Scientist: The target is a SnoaL-like domain-containing protein from Alphaproteobacteria: MSKGDAQGIVDLFAPDGVIFDPVGSQERRGKELFDFFQGSFEAMGGFIEMRLEGEVRIAGDYGAAAFVARMTIDGQDMIVETLDVMKFDENGKIASTHNYWGATNVKAGRKPEKLA

The starting design is an 87-residue minibinder: SDDAAAAAFFSSDEDADLLRRFRRILDRMDRFFERRRGGDDDEEEWQEIVDELLALKKETLDDGGNSPVVREVRREASFLLYALFMQ

Predicted complex (target, then binder):
Amino acid sequence: MSKGDAQGIVDLFAPDGVIFDPVGSQERRGKELFDFFQGSFEAMGGFIEMRLEGEVRIAGDYGAAAFVARMTIDGQDMIVETLDVMKFDENGKIASTHNYWGATNVKAGRKPEKLA
Amino acid sequence: SDDAAAAAFFSSDEDADLLRRFRRILDRMDRFFERRRGGDDDEEEWQEIVDELLALKKETLDDGGNSPVVREVRREASFLLYALFMQ
């Protein structure tokens, strides 16, 4: 079912759209966007579950949402808690996304399904 | 209800209809993820949700609606599609 769709994701971005994942890392755009998502899916063996935690918040040209991503990397179950802040262009395409997470957001195993 | 309250605040029948449609998609999405957590990985339902969000984005662009409600729904749909494609 959930198989990761790198091209589908890239198609959501504006032509000059960028990702910072995590925030503080070098921006990625163009072919680097596709390579980033495709490489991530390959590293996870084709499985990731990304669930919205709470509601998406939209104000003006920006949106923010928290996610809990569950994945297996090298046989280890992991959870990554992120906060993603997106800016949108006039067509609703993603002009930029700043995905906030760091070492304290990476946890072993699976979190309880209902977080709050 | 939340739909009625939002519609009254924004005062457009078209915006109220869009919000109701969008909230039905959100409810489908919530149920899909609950079933998936219970082991029911319904690929057809996933595809239908994706298709509805894509159609909603395209229709709101093509029909020229540009109220705050229309813009916010279109942007949230993009955010939700991002998450769905990350699955």

Where does it sit?

Colleague: Its fourth helix lies along a largely hydrophobic site, including target I9, L12 and F37 on helices and M50, F67, M86 and F88 on strands. Other binder residues reach the target's N-terminus and its charged E49 and R51. All structures and binding outcomes here are computed, not measured.

Scientist: What does E43Y/Q87H do to the binder?

Colleague: It is predicted to be deleterious. In helix 3, Y43 adds a hydrogen bond to target M1's backbone. At the binder's C-terminus, however, H87 loses glutamine's hydrogen bonds with target S2, K3 and M50. That may be the cost, though neither substitution is isolated.

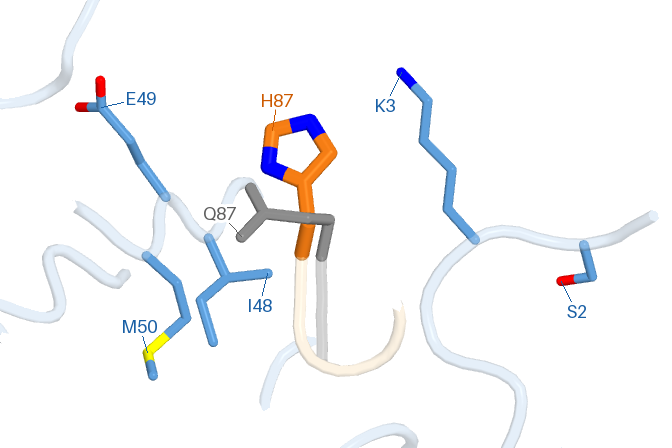
Q87H near target S2, K3 and M50, with the old side chain gray, the new one orange and target residues blue. The close-ups each come from a single predicted structure, whose polar contacts are dashed; only those that persist from model to model count as bonds in the text.

Scientist: And F32M/F85A?

Colleague: The prediction is neutral. M32, in helix 2, lets go of target M1. In helix 4, A85 gives up phenylalanine's contacts with target D5, G8 and L12, touching M1 and I9 instead. New salt bridges from binder R36 and D41 may compensate.

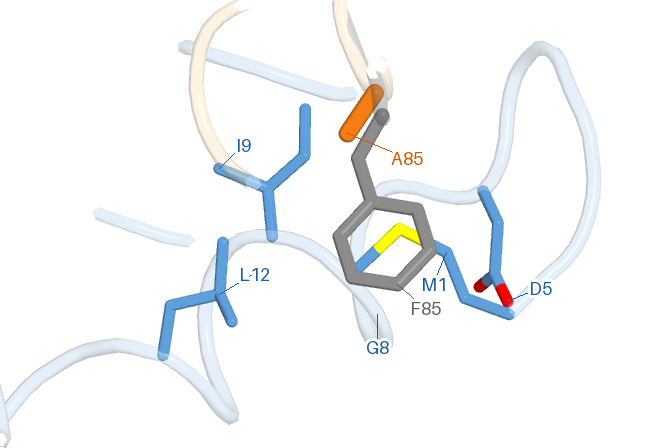
F85A beside target D5, G8, I9 and L12.

Scientist: What about F79M, in helix 4?

Colleague: This is also predicted to be neutral. Methionine loses target V56 and F67 but still covers G63, A64, A65, M86 and F88. A flexible hydrophobic chain apparently serves this strand surface as well as a ring.

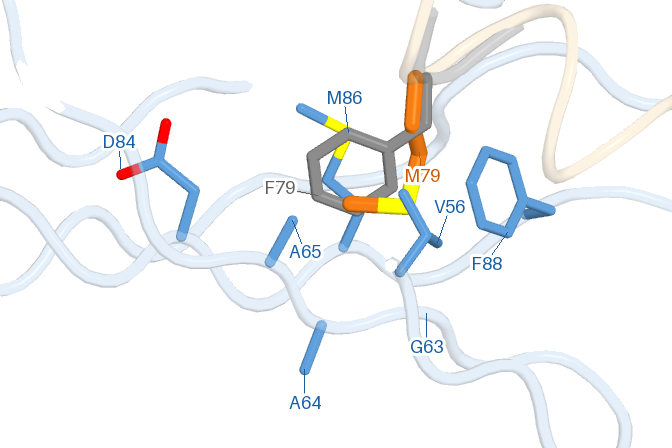
F79M against target G63, A65, M86 and F88.

Scientist: How does D41Y/Q87N fare?

Colleague: It is predicted to be beneficial and becomes the current lead. Loop residue Y41 touches target M1, as aspartate did, but offers more nonpolar surface. N87 keeps the hydrogen bonds to target S2 and the M50 backbone, losing those to K3 and G4. An amide seems to suit this spot, but the contacts don't show which substitution helps.

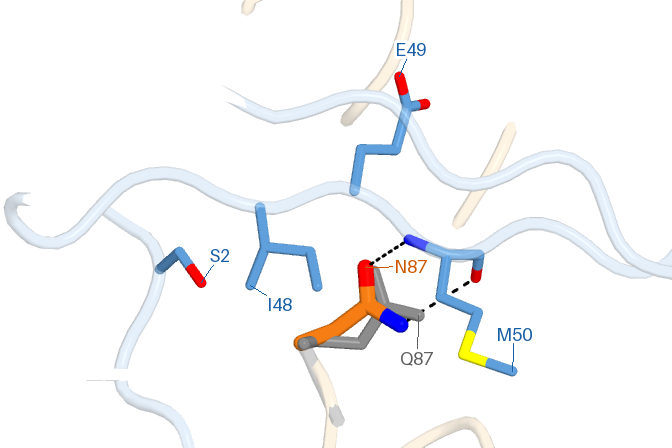
Q87N near target S2 and M50.

Scientist: What if that lead takes E34V/E76T?

Colleague: The predicted effect is neutral. Position 34, in helix 2, has no lasting target contact before or after. In helix 4, the shorter T76 keeps target V56 and loses I58, which binder F79 picks up.

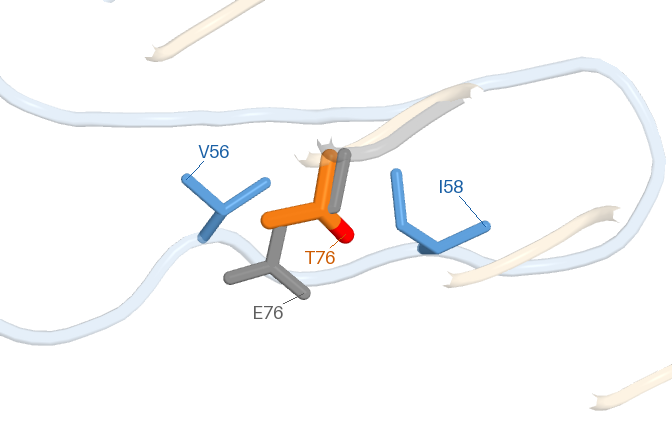
E76T beside target V56 and I58.

Scientist: And E76A/F85Y?

Colleague: Again neutral in the prediction, so it isn't kept. A76 retains target I58 but not V56, suggesting that glutamate is dispensable here. Y85 reproduces phenylalanine's contacts with target D5, G8, I9 and L12, and its hydroxyl finds no partner.

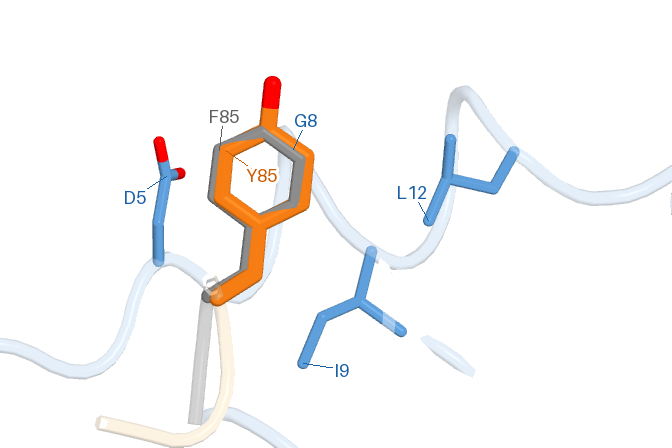
F85Y beside target D5, G8, I9 and L12.

Scientist: What happens with R37F/A83L?

Colleague: The pair is predicted to be beneficial and joins the current lead. In helix 2, binder R37 sat near the like-charged target R51, whereas phenylalanine rests against E49 and R51 without that repulsion. In helix 4, L83 keeps alanine's contact with target F67 and also reaches M50. Either charge relief or fuller hydrophobic packing could account for the gain.

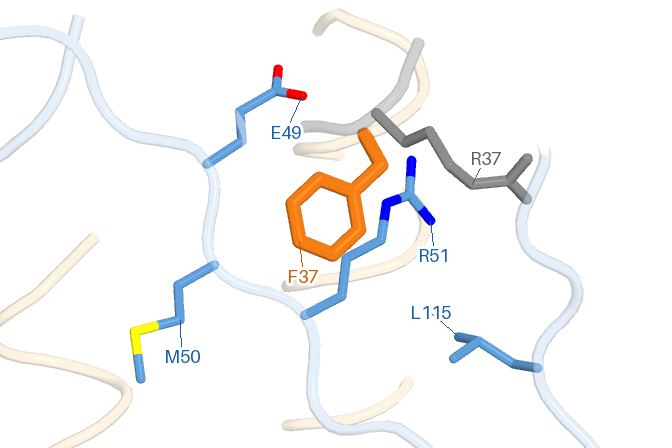
R37F beside target E49, M50 and R51.

Scientist: How about Y82L/N87F?

Colleague: That is predicted to be strongly deleterious, with no reliable placement of the binder. In the lead, helix 4's Y82 contacts target I9, F37, M50 and M86, while N87 hydrogen-bonds to the M50 backbone. Leucine is smaller than tyrosine, and phenylalanine's side chain cannot make that bond, so either could be responsible.

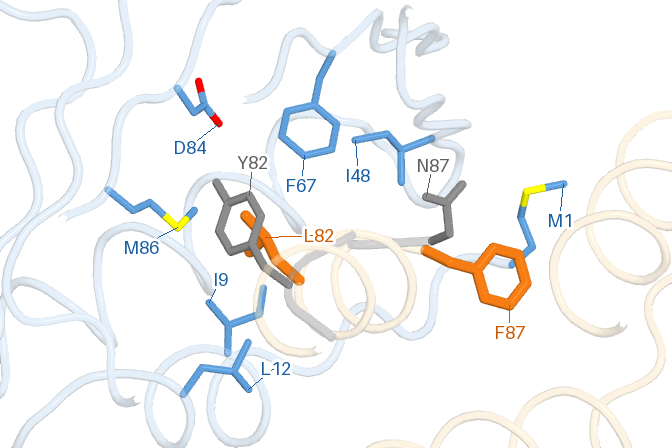
Y82L/N87F with target I9, I48, F67 and M86.

Scientist: And L83I/F85V?

Colleague: This design is predicted to be neutral. I83 holds target F67 but loses M50. V85 leaves target G8 and L12, keeps D5 and I9, and touches M1 and K3. The target's N-terminus seems able to accommodate smaller residues at binder position 85.

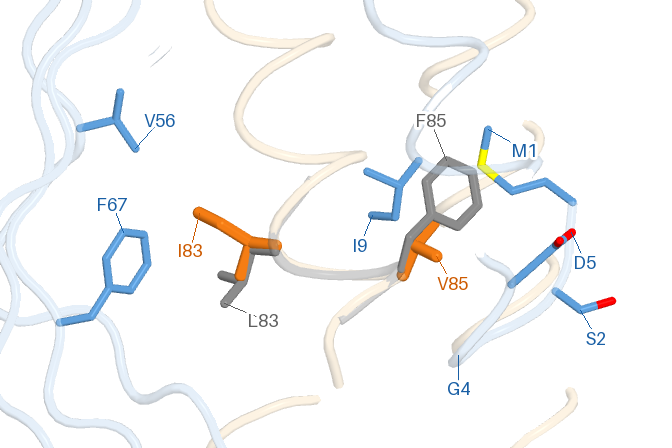
L83I/F85V near target M1, D5, I9 and F67.

Scientist: What comes of Y41M/L81F?

Colleague: A strongly deleterious prediction. Y41 only grazes target M1 and K3, and methionine grazes just K3. F81, in helix 4, meets target L12 as leucine did. Binder L61 loses target N91, and binder R74 loses its hydrogen bond to E90. The bulkier ring may shift the helix, but these changes hardly explain so large a drop.

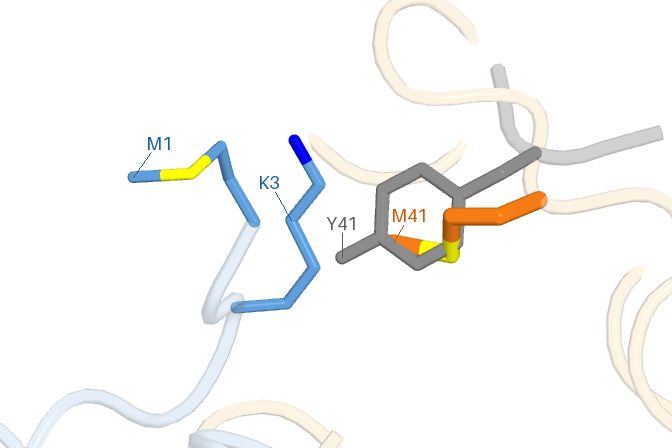
Y41M near target M1 and K3.

Scientist: What about E72F/M86Y, both in helix 4?

Colleague: They are predicted to be deleterious together. F72 touches target I58, as glutamate did. Y86 keeps methionine's contacts with target I9, F37, F41 and M50 and adds I48, while binder E43 and W46 lose target K3. A rigid ring with a polar tip may fit this hydrophobic pocket poorly, though F72 could share the blame.

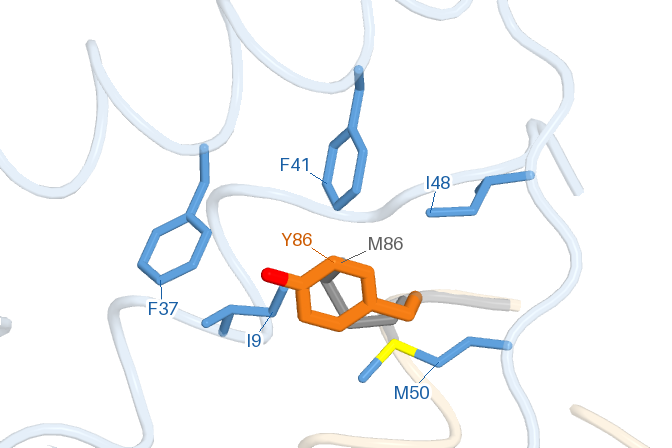
M86Y among target I9, F37, F41, I48 and M50.

Scientist: And R75N, in the same helix?

Colleague: It is predicted to be beneficial, giving a new current lead. Asparagine gives up the salt bridge with target D61 but keeps the contacts with I58 and F88 and the hydrogen bond to G60's backbone. Binder E72 now also hydrogen-bonds to that backbone. The shorter side chain plausibly lets the helix settle against this target loop.

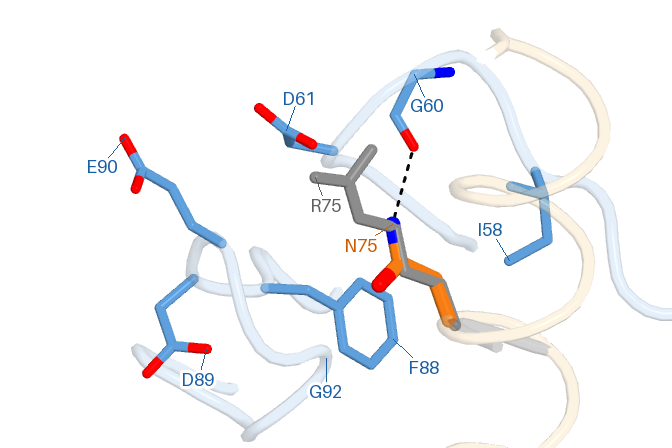
R75N near target I58, G60, D61 and F88.

Scientist: What if F37R restores the binder's arginine?

Colleague: The reversal is predicted to be neutral, and phenylalanine stays. Its packing against target E49 and R51 gives way to a like-charge approach to R51 at no evident cost. That suggests A83L supplied the gain from R37F/A83L, although the lead has since acquired N75.

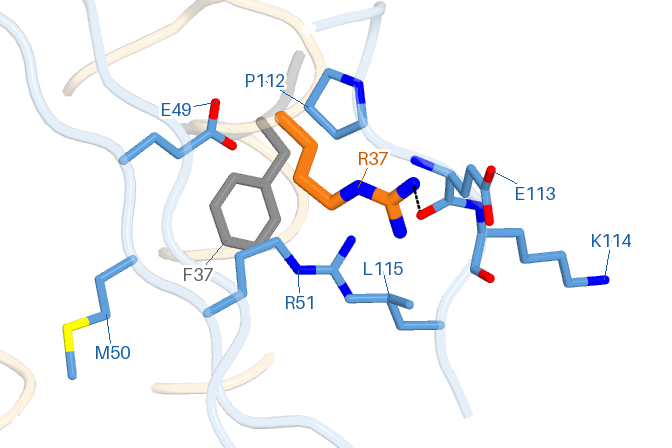
F37R beside target E49 and R51.

Scientist: Does D40E matter?

Colleague: It is predicted to be neutral. Neither acid at this loop position makes a sustained target contact. Binder E43 and N87 regain interactions with target K3, without apparent benefit.

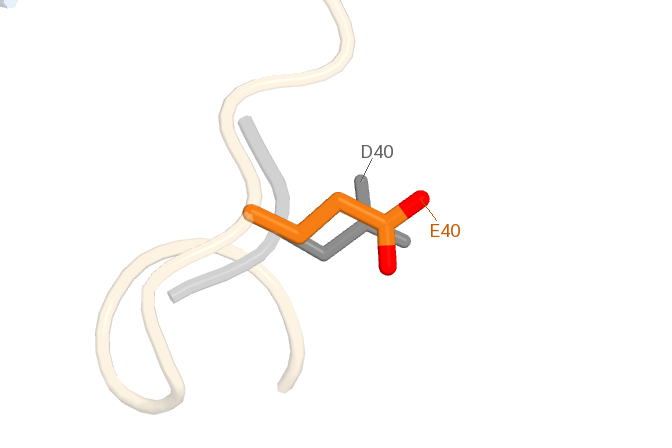
D40E, with no target residue close enough to be drawn.

Scientist: How does R74K/F79W do in helix 4?

Colleague: The prediction is deleterious. K74 preserves the hydrogen bond to target E90's backbone and adds contacts with N91 and G92. W79 keeps all of phenylalanine's neighbours and adds target V85. The contacts show no loss, but tryptophan may be too bulky where phenylalanine and methionine both fit.

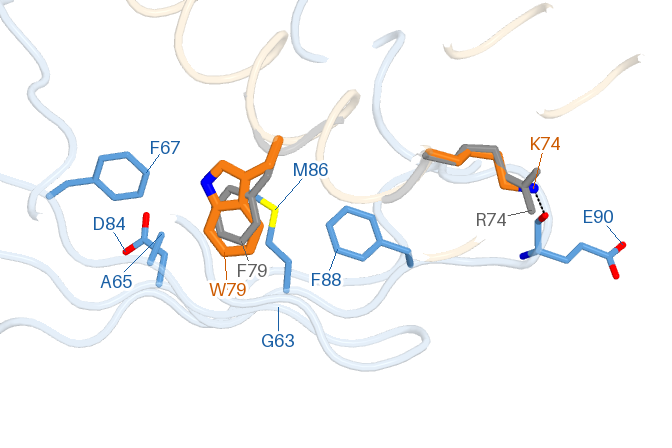
R74K/F79W with target A65, F67, F88 and E90.

Scientist: And R71K?

Colleague: That substitution is predicted to be neutral. In helix 4, lysine preserves arginine's salt bridge with target D61 and adds a contact with G60. Either positive side chain seems adequate.

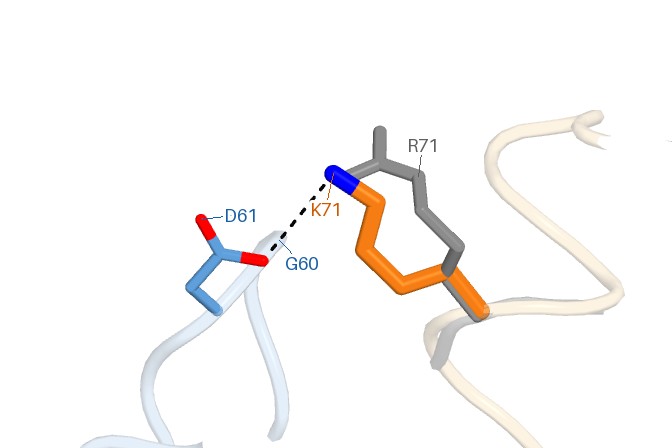
R71K beside target G60 and D61.

Scientist: What about R36A/F79M?

Colleague: Together they are predicted to be neutral. In helix 2, A36 loses arginine's hydrogen bond to target I48's backbone, which therefore looks dispensable. M79 drops target V56, F67 and D84 but again covers G63 through A65, M86 and F88.

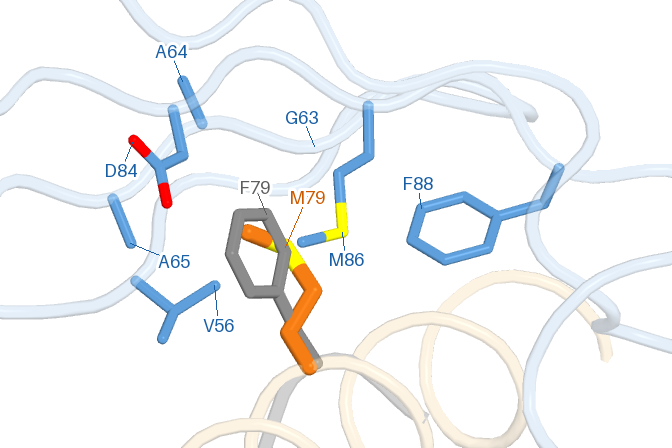
F79M against target G63, A65, M86 and F88.

Scientist: What follows from E76Q/L81Q?

Colleague: This design is predicted to be deleterious. Q76 still touches target V56 and I58, and Q81 still touches L12, but hydrogen bonds from binder E72 to target G60 and binder F85 to target D5 disappear. Since position 76 tolerated other substitutions, the likelier cause is a polar amide against hydrophobic L12.

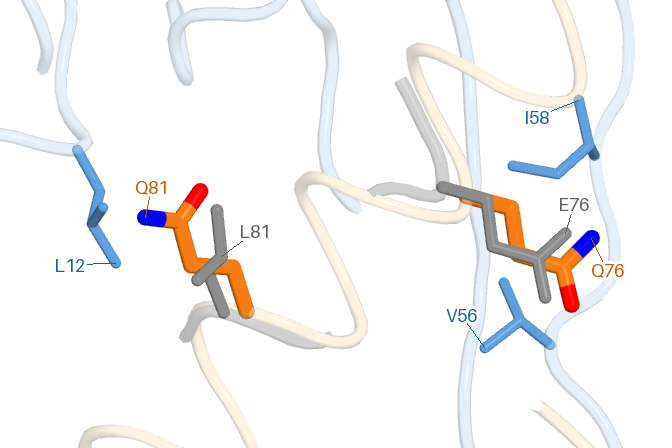
E76Q/L81Q near target L12, V56 and I58.

Scientist: And L80M?

Colleague: It is predicted to be neutral. Leucine in helix 4 only brushes target V56. The longer methionine makes fuller contact, but that brings no evident gain.

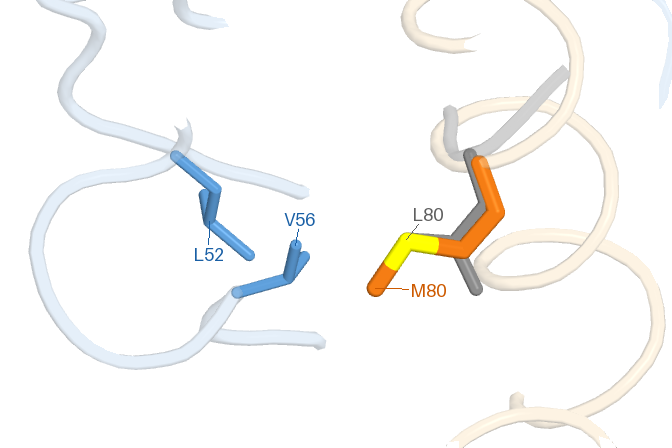
L80M near target L52 and V56.

Scientist: Which design is best overall?

Colleague: The current lead, carrying R37F/D41Y/R75N/A83L/Q87N. It is predicted to be far better than the start, with a confidently modelled interface.

Its sequence is: SDDAAAAAFFSSDEDADLLRRFRRILDRMDRFFERRFGGDYDEEEWQEIVDELLALKKETLDDGGNSPVVREVRNEASFLLYLLFMN

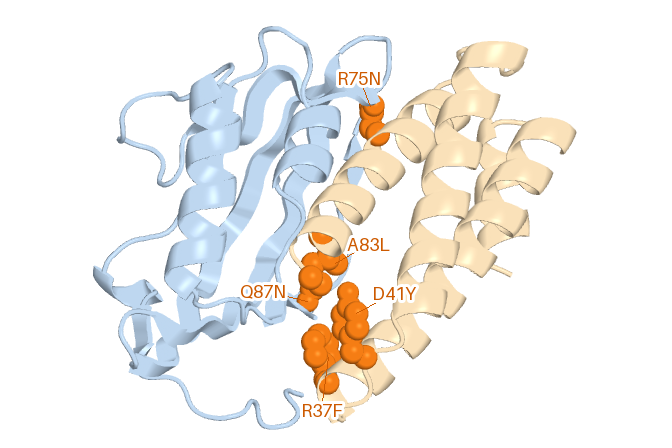
The final complex, with the target pale blue, the binder pale orange and side chains that differ from the start as orange spheres.

Scientist: So what does this target want from a binder?

Colleague: The predictions favor a helix with well-fitted hydrophobic side chains. On the binder, that means phenylalanine or methionine at 79 over the target's strands, leucine at 81 against L12, and leucine or isoleucine at 83 against F67. Binder Y82 and M86 cover the pocket around target I9 and F37.

At the edges, they favor asparagine at binder position 75, by target G60, and an amide at 87 to hydrogen-bond with M50's backbone. Y41 is worth keeping, though its own contribution is unresolved. Binder positions 37, 76 and 85 are more forgiving.

Be wary of larger rings at binder positions 79, 81 and 86, a polar residue at 81, leucine at 82 and rings at 87. Each appears only in a paired substitution, so the individual blame is inferred. Extra contacts alone do not reliably improve predicted binding.